User: The target is an HTH iclR-type domain-containing protein from Betaproteobacteria: MATDSAFAQRWIHMLNGELRRLRLQCERLALNRVQDRLLHLIETEGTAGQLPIGAGLKSLAGQLGVTHEALYRCVANLVKAQRLQRSPLGLSMMNSA

The starting binder is a nanobody: QVQLVETGGGLVQAGGSLRLSCAASGNISDDYWMGWYRQAPGKQRELVAAINWGGNPVYADSVQGRFTISRDNAKNAVYLQMNSLTPEDTAVYFCNATKLDDYDFIYAKQYWGQGTQVTVSS

How does it sit?

Reply: Everything here, structures and outcomes alike, is computed, with no binding measured. Numbering runs sequentially along each chain. In the binder's CDR3, Phe105 rests in a largely hydrophobic patch around target Ile53, Leu57 and Leu91, while Tyr103 reaches the helix bearing target His68 and Glu69. Binder Trp33, Leu47, Ala50 and Val58 line the target's Gln85–Leu89 stretch.

User: Binder Phe105 touches target Ile53, Leu57, Val75, Arg86 and Leu91. Is F105W a gain-of-affinity substitution?

Reply: No, predicted affinity is essentially unchanged, so the baseline, our best design so far, stays. Tryptophan trades target Val75 for Gly90, and binder Asp104 loses its backbone pairing with target Leu57. Extra bulk seems to buy nothing.

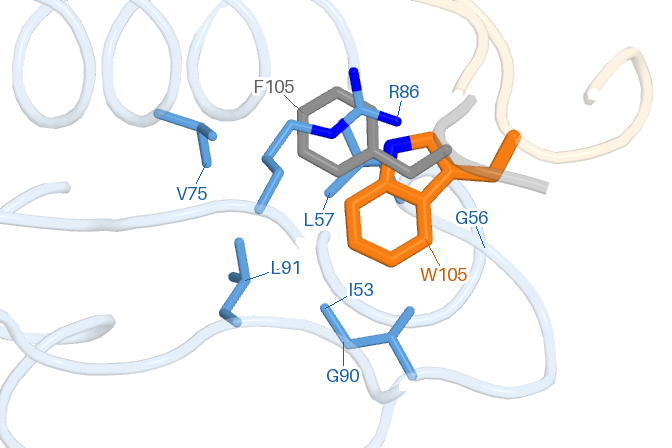
F105W amid target Ile53, Leu57, Arg86 and Leu91, with the old side chain gray, the new one orange and the target blue. Each close-up shows one of several predicted models, with close polar atoms joined by dashes; a bond that most other predictions lack is treated as absent in the text.

User: Next to Phe105, binder Ile106 only grazes target Gly54, Ala55 and Gly56. Would you expect F105M/I106L to help?

Reply: Yes, it is predicted to help greatly, and becomes the baseline. Met105 touches target Ile53, Leu57, Arg86, Gly90 and Leu91, while Leu106 stays peripheral. Binder Asp102 now meets target Arg86, as Trp33 and Asp101 lose contact with it. Flexible methionine may fit the patch better, but neither edit can be credited alone.

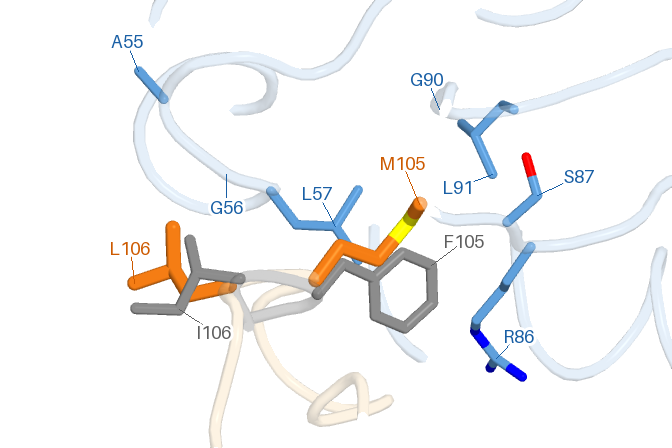
F105M/I106L near target Gly56, Leu57, Arg86 and Leu91.

User: Binder Asp104 pairs backbone to backbone with target Leu57. Is D104Y better, worse or the same?

Reply: Far worse in the prediction, with no reliable placement of the binder. The large ring may be hard to accommodate in this loop.

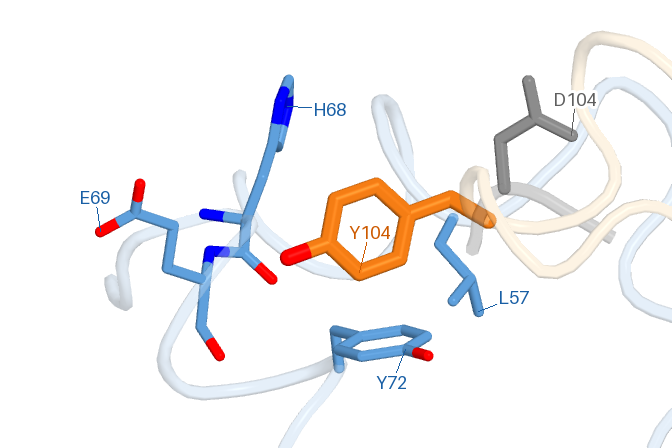
D104Y with target Leu57, His68, Glu69 and Tyr72.

User: Binder Tyr59, in CDR2, just brushes target Gln50 and Leu89. Classify Y59N as affinity-enhancing, affinity-reducing or neutral.

Reply: Computed to be neutral, so tyrosine stays. Asn59 makes a backbone hydrogen bond to target Gln50, which needs no particular side chain.

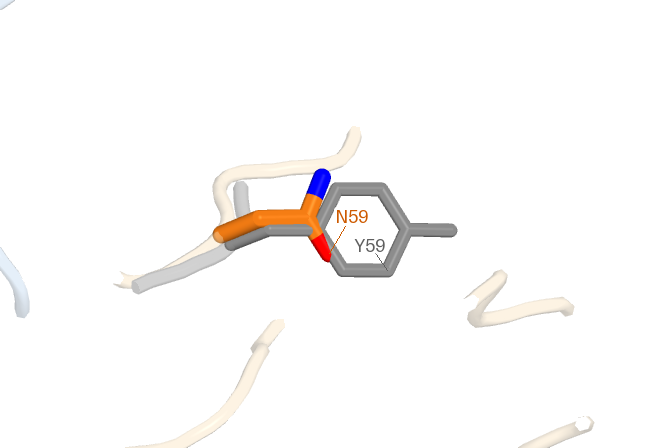
Y59N, with no target residue near enough to draw.

User: Binder Tyr103 lies against target His68 and Tyr72, hydrogen-bonds to Glu69 and binds His68 through a backbone hydrogen bond. Does Y103D gain affinity?

Reply: No, predicted affinity falls sharply, and the binding mode becomes uncertain. Aspartate removes the ring and would put negative charge near target Glu69, both plausible costs.

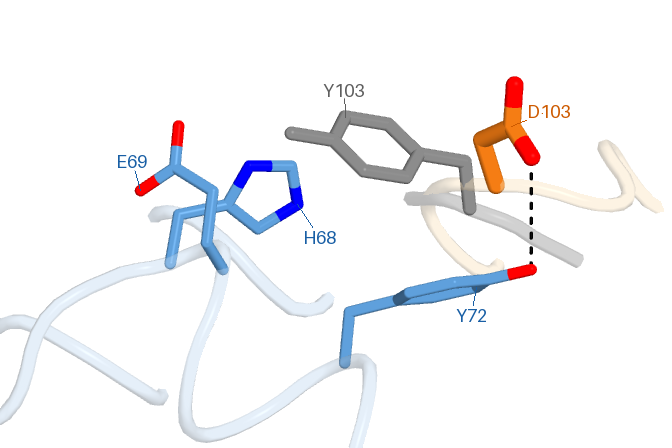
Y103D beside target His68, Glu69 and Tyr72.

User: Binder Trp33, in CDR1, covers target Gln85, Ser87 and Pro88. Should W33Y help engagement?

Reply: No, it should hinder it, according to the model. Tyr33 keeps target Ser87 and Pro88 and adds contact with Arg86, including a hydrogen bond to its backbone, but loses Gln85. Tryptophan's broader face probably matters more than that bond.

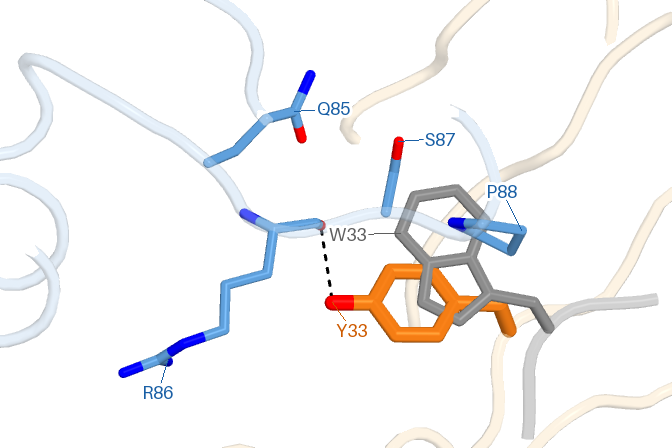
W33Y along target Gln85, Arg86, Ser87 and Pro88.

User: Binder Asp102 forms a salt bridge with target Arg86. How does D102Y compare with the baseline?

Reply: It is predicted to be far worse, with no dependable docked position. Tyrosine cannot supply the charge pairing, and its bulk may add to the cost.

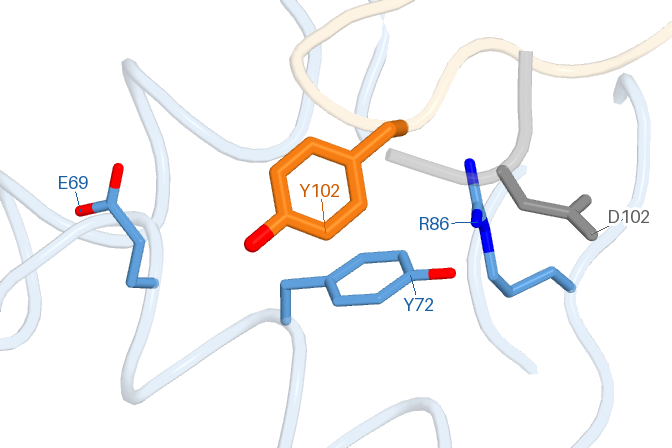
D102Y with target Glu69, Tyr72 and Arg86.

User: Return to binder Trp33, over target Gln85, Ser87 and Pro88. How would you classify W33S?

Reply: Strongly affinity-reducing in the model, which finds no convincing arrangement. Tryptophan, tyrosine and serine rank in order of size, suggesting that this stretch wants a broad cover.

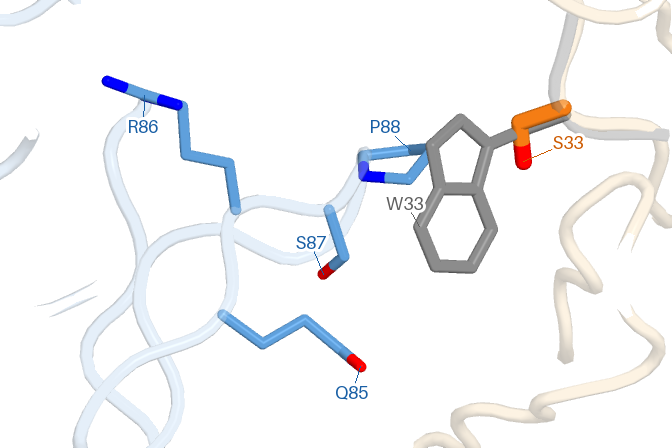
W33S laid onto the earlier design's pose, by target Gln85 through Pro88.

User: Binder Asp104 still has its backbone pairing with target Leu57. Is D104L a gain-of-affinity substitution?

Reply: No, expected affinity drops steeply, and the binder has no trustworthy placement. Leucine could make the same backbone bond, so the contacts don't explain this.

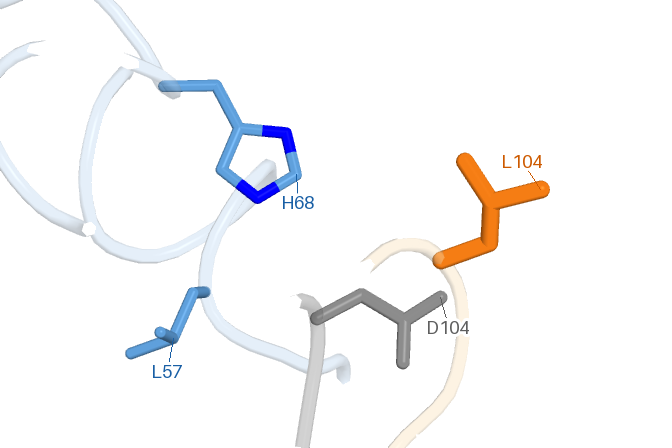
D104L laid onto the earlier design's pose, near target Leu57 and His68.

User: Binder Tyr107 leans on target Pro88 and hydrogen-bonds to its backbone. Would you expect Y107P to help?

Reply: Yes, the prediction improves, and this mutant becomes the baseline. Pro107 makes no persistent target contact, so the benefit is probably indirect. Proline restricts the backbone and may hold CDR3 in a favorable shape.

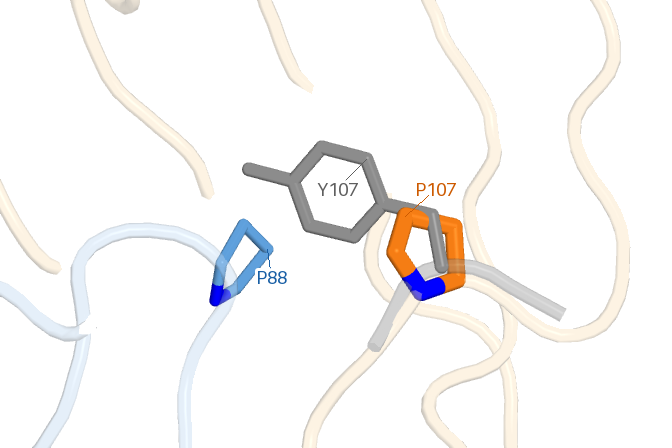
Y107P near target Pro88.

User: Binder Met105 nestles among target Ile53, Leu57, Arg86, Gly90 and Leu91. Is M105G better, worse or the same?

Reply: Far worse, as modelled. Gly105 has no lasting hold on the target. Binder Asp102 also loses its salt bridge to target Arg86, which Leu100 and Asp101 contact instead. Removing the side chain likely leaves the patch empty and loosens the loop.

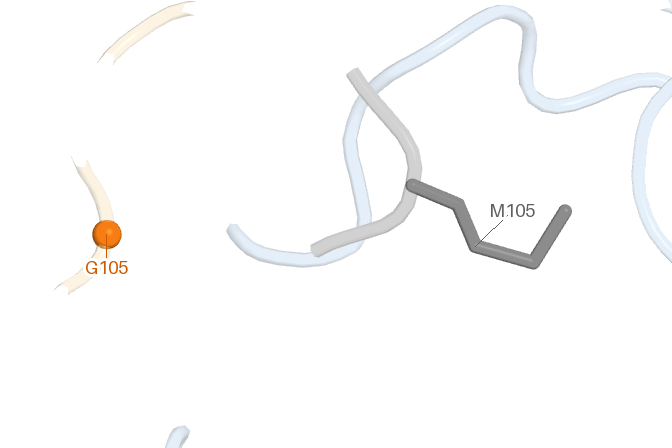
M105G, with the old binder laid onto the new pose and no target residue near enough to draw.

User: The baseline has binder Asp102 paired with target Arg86. Classify D102E.

Reply: Predicted neutral, so aspartate stays. Glu102 keeps both the close contact and the salt bridge. Together with the tyrosine mutant, this suggests charge matters more than exact length.

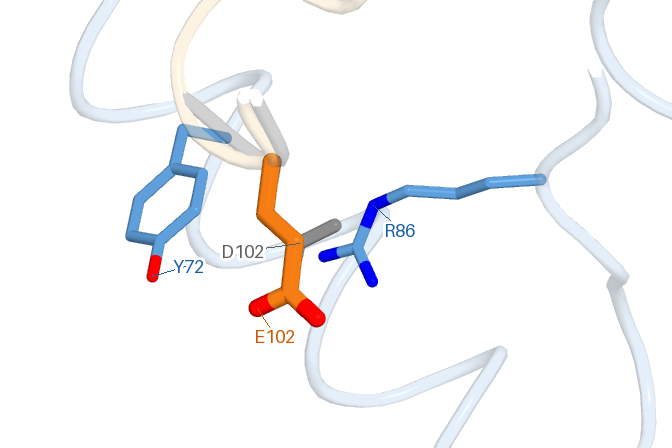
D102E beside target Tyr72 and Arg86.

User: Binder Tyr103 engages target His68, Glu69 and Tyr72. Does Y103H raise affinity?

Reply: No, computed affinity is much lower. His103 retains the backbone hydrogen bond to target His68 and touches Tyr72, but loses the packing against His68 and the hydrogen bond to Glu69. Like aspartate, it seems to lack tyrosine's reach and ring surface.

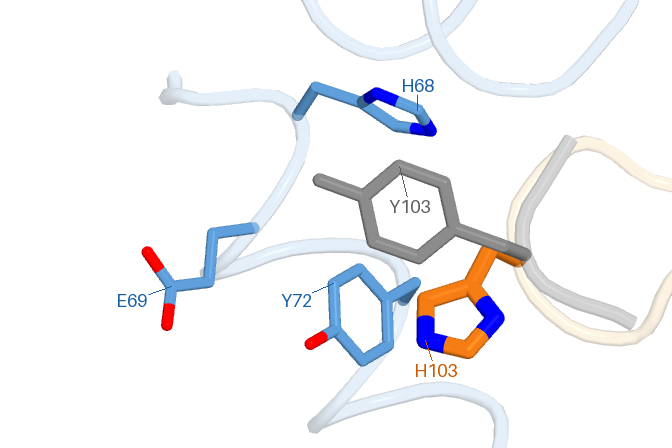
Y103H with target His68, Glu69 and Tyr72.

User: Binder Tyr59 makes only glancing contact with target Gln50 and Leu89. Should Y59W help?

Reply: No, predicted engagement seems unaffected, and the baseline stands. Trp59 makes the same backbone hydrogen bond to target Gln50 as asparagine, so side-chain size appears unimportant here.

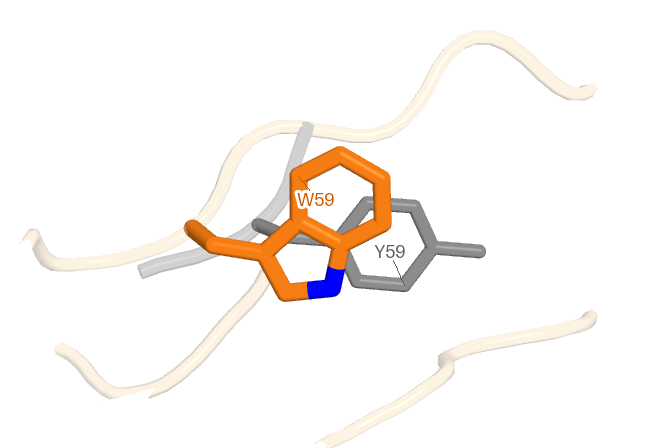
Y59W, with no target residue within drawing range.

User: Binder Asp104 meets target Leu57 through the backbone. How does D104H compare?

Reply: Better in the prediction, making it the baseline. His104 preserves that pairing and also rests against target His68. The added ring contact may help, though it need not be the cause.

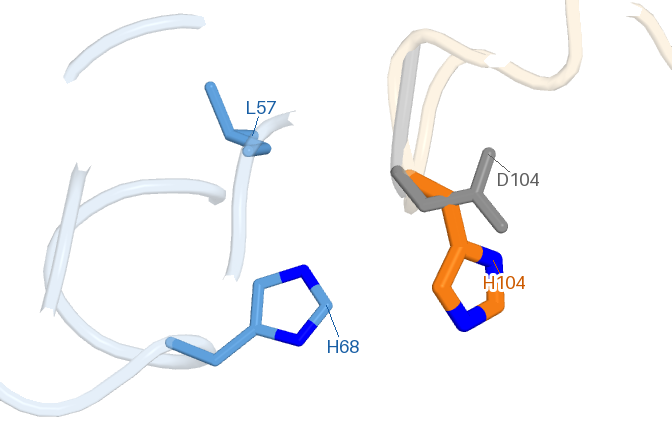
D104H by target Leu57 and His68.

User: Binder His104 now contacts target Leu57 and His68. How would you classify H104L?

Reply: Neutral, as computed, so histidine stays. Leu104 keeps the backbone pairing but loses target His68, so that ring contact looks dispensable. Leucine here fares far worse in the earlier mutant, which differs only in having Tyr107 instead of proline. Position 104 therefore seems to depend on the rest of the loop, and tyrosine there is untested alongside Pro107.

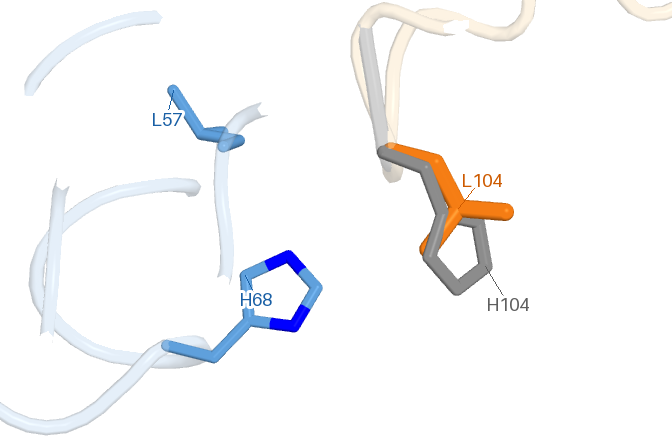
H104L by target Leu57 and His68.

User: Which design is best overall?

Reply: The one carrying D104H/F105M/I106L/Y107P, predicted to bind far better than the start, with a confidently modelled interface: QVQLVETGGGLVQAGGSLRLSCAASGNISDDYWMGWYRQAPGKQRELVAAINWGGNPVYADSVQGRFTISRDNAKNAVYLQMNSLTPEDTAVYFCNATKLDDYHMLPAKQYWGQGTQVTVSS

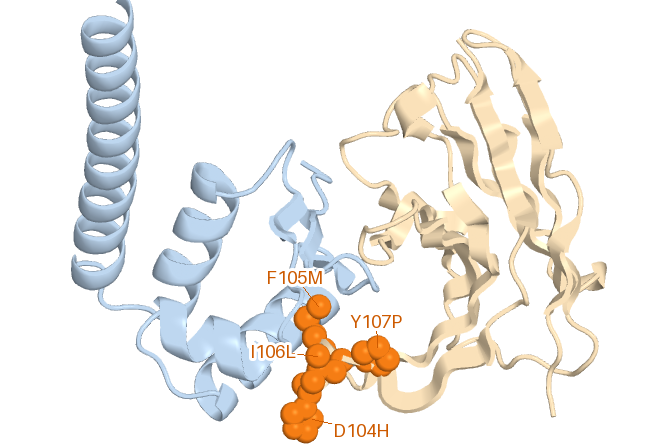
The final complex, with the target pale blue, the binder pale orange and side chains changed from the start as orange spheres.

User: What does this target want from a binder?

Reply: The predictions favor a hydrophobic side chain at binder position 105, such as methionine, against target Ile53, Leu57 and Leu91. They favor tyrosine at 103 for target His68, Glu69 and Tyr72, an acidic residue at 102 for target Arg86, and tryptophan at 33 over target Gln85, Ser87 and Pro88.

Binder position 104 should keep its backbone pairing with target Leu57, with histidine or leucine both suitable when 107 is proline. Position 59 tolerates small and large side chains. The predictions argue against shrinking 33 or 103, stripping 105 to glycine, replacing the acid at 102 with tyrosine, and putting tyrosine or leucine at 104 while 107 remains tyrosine.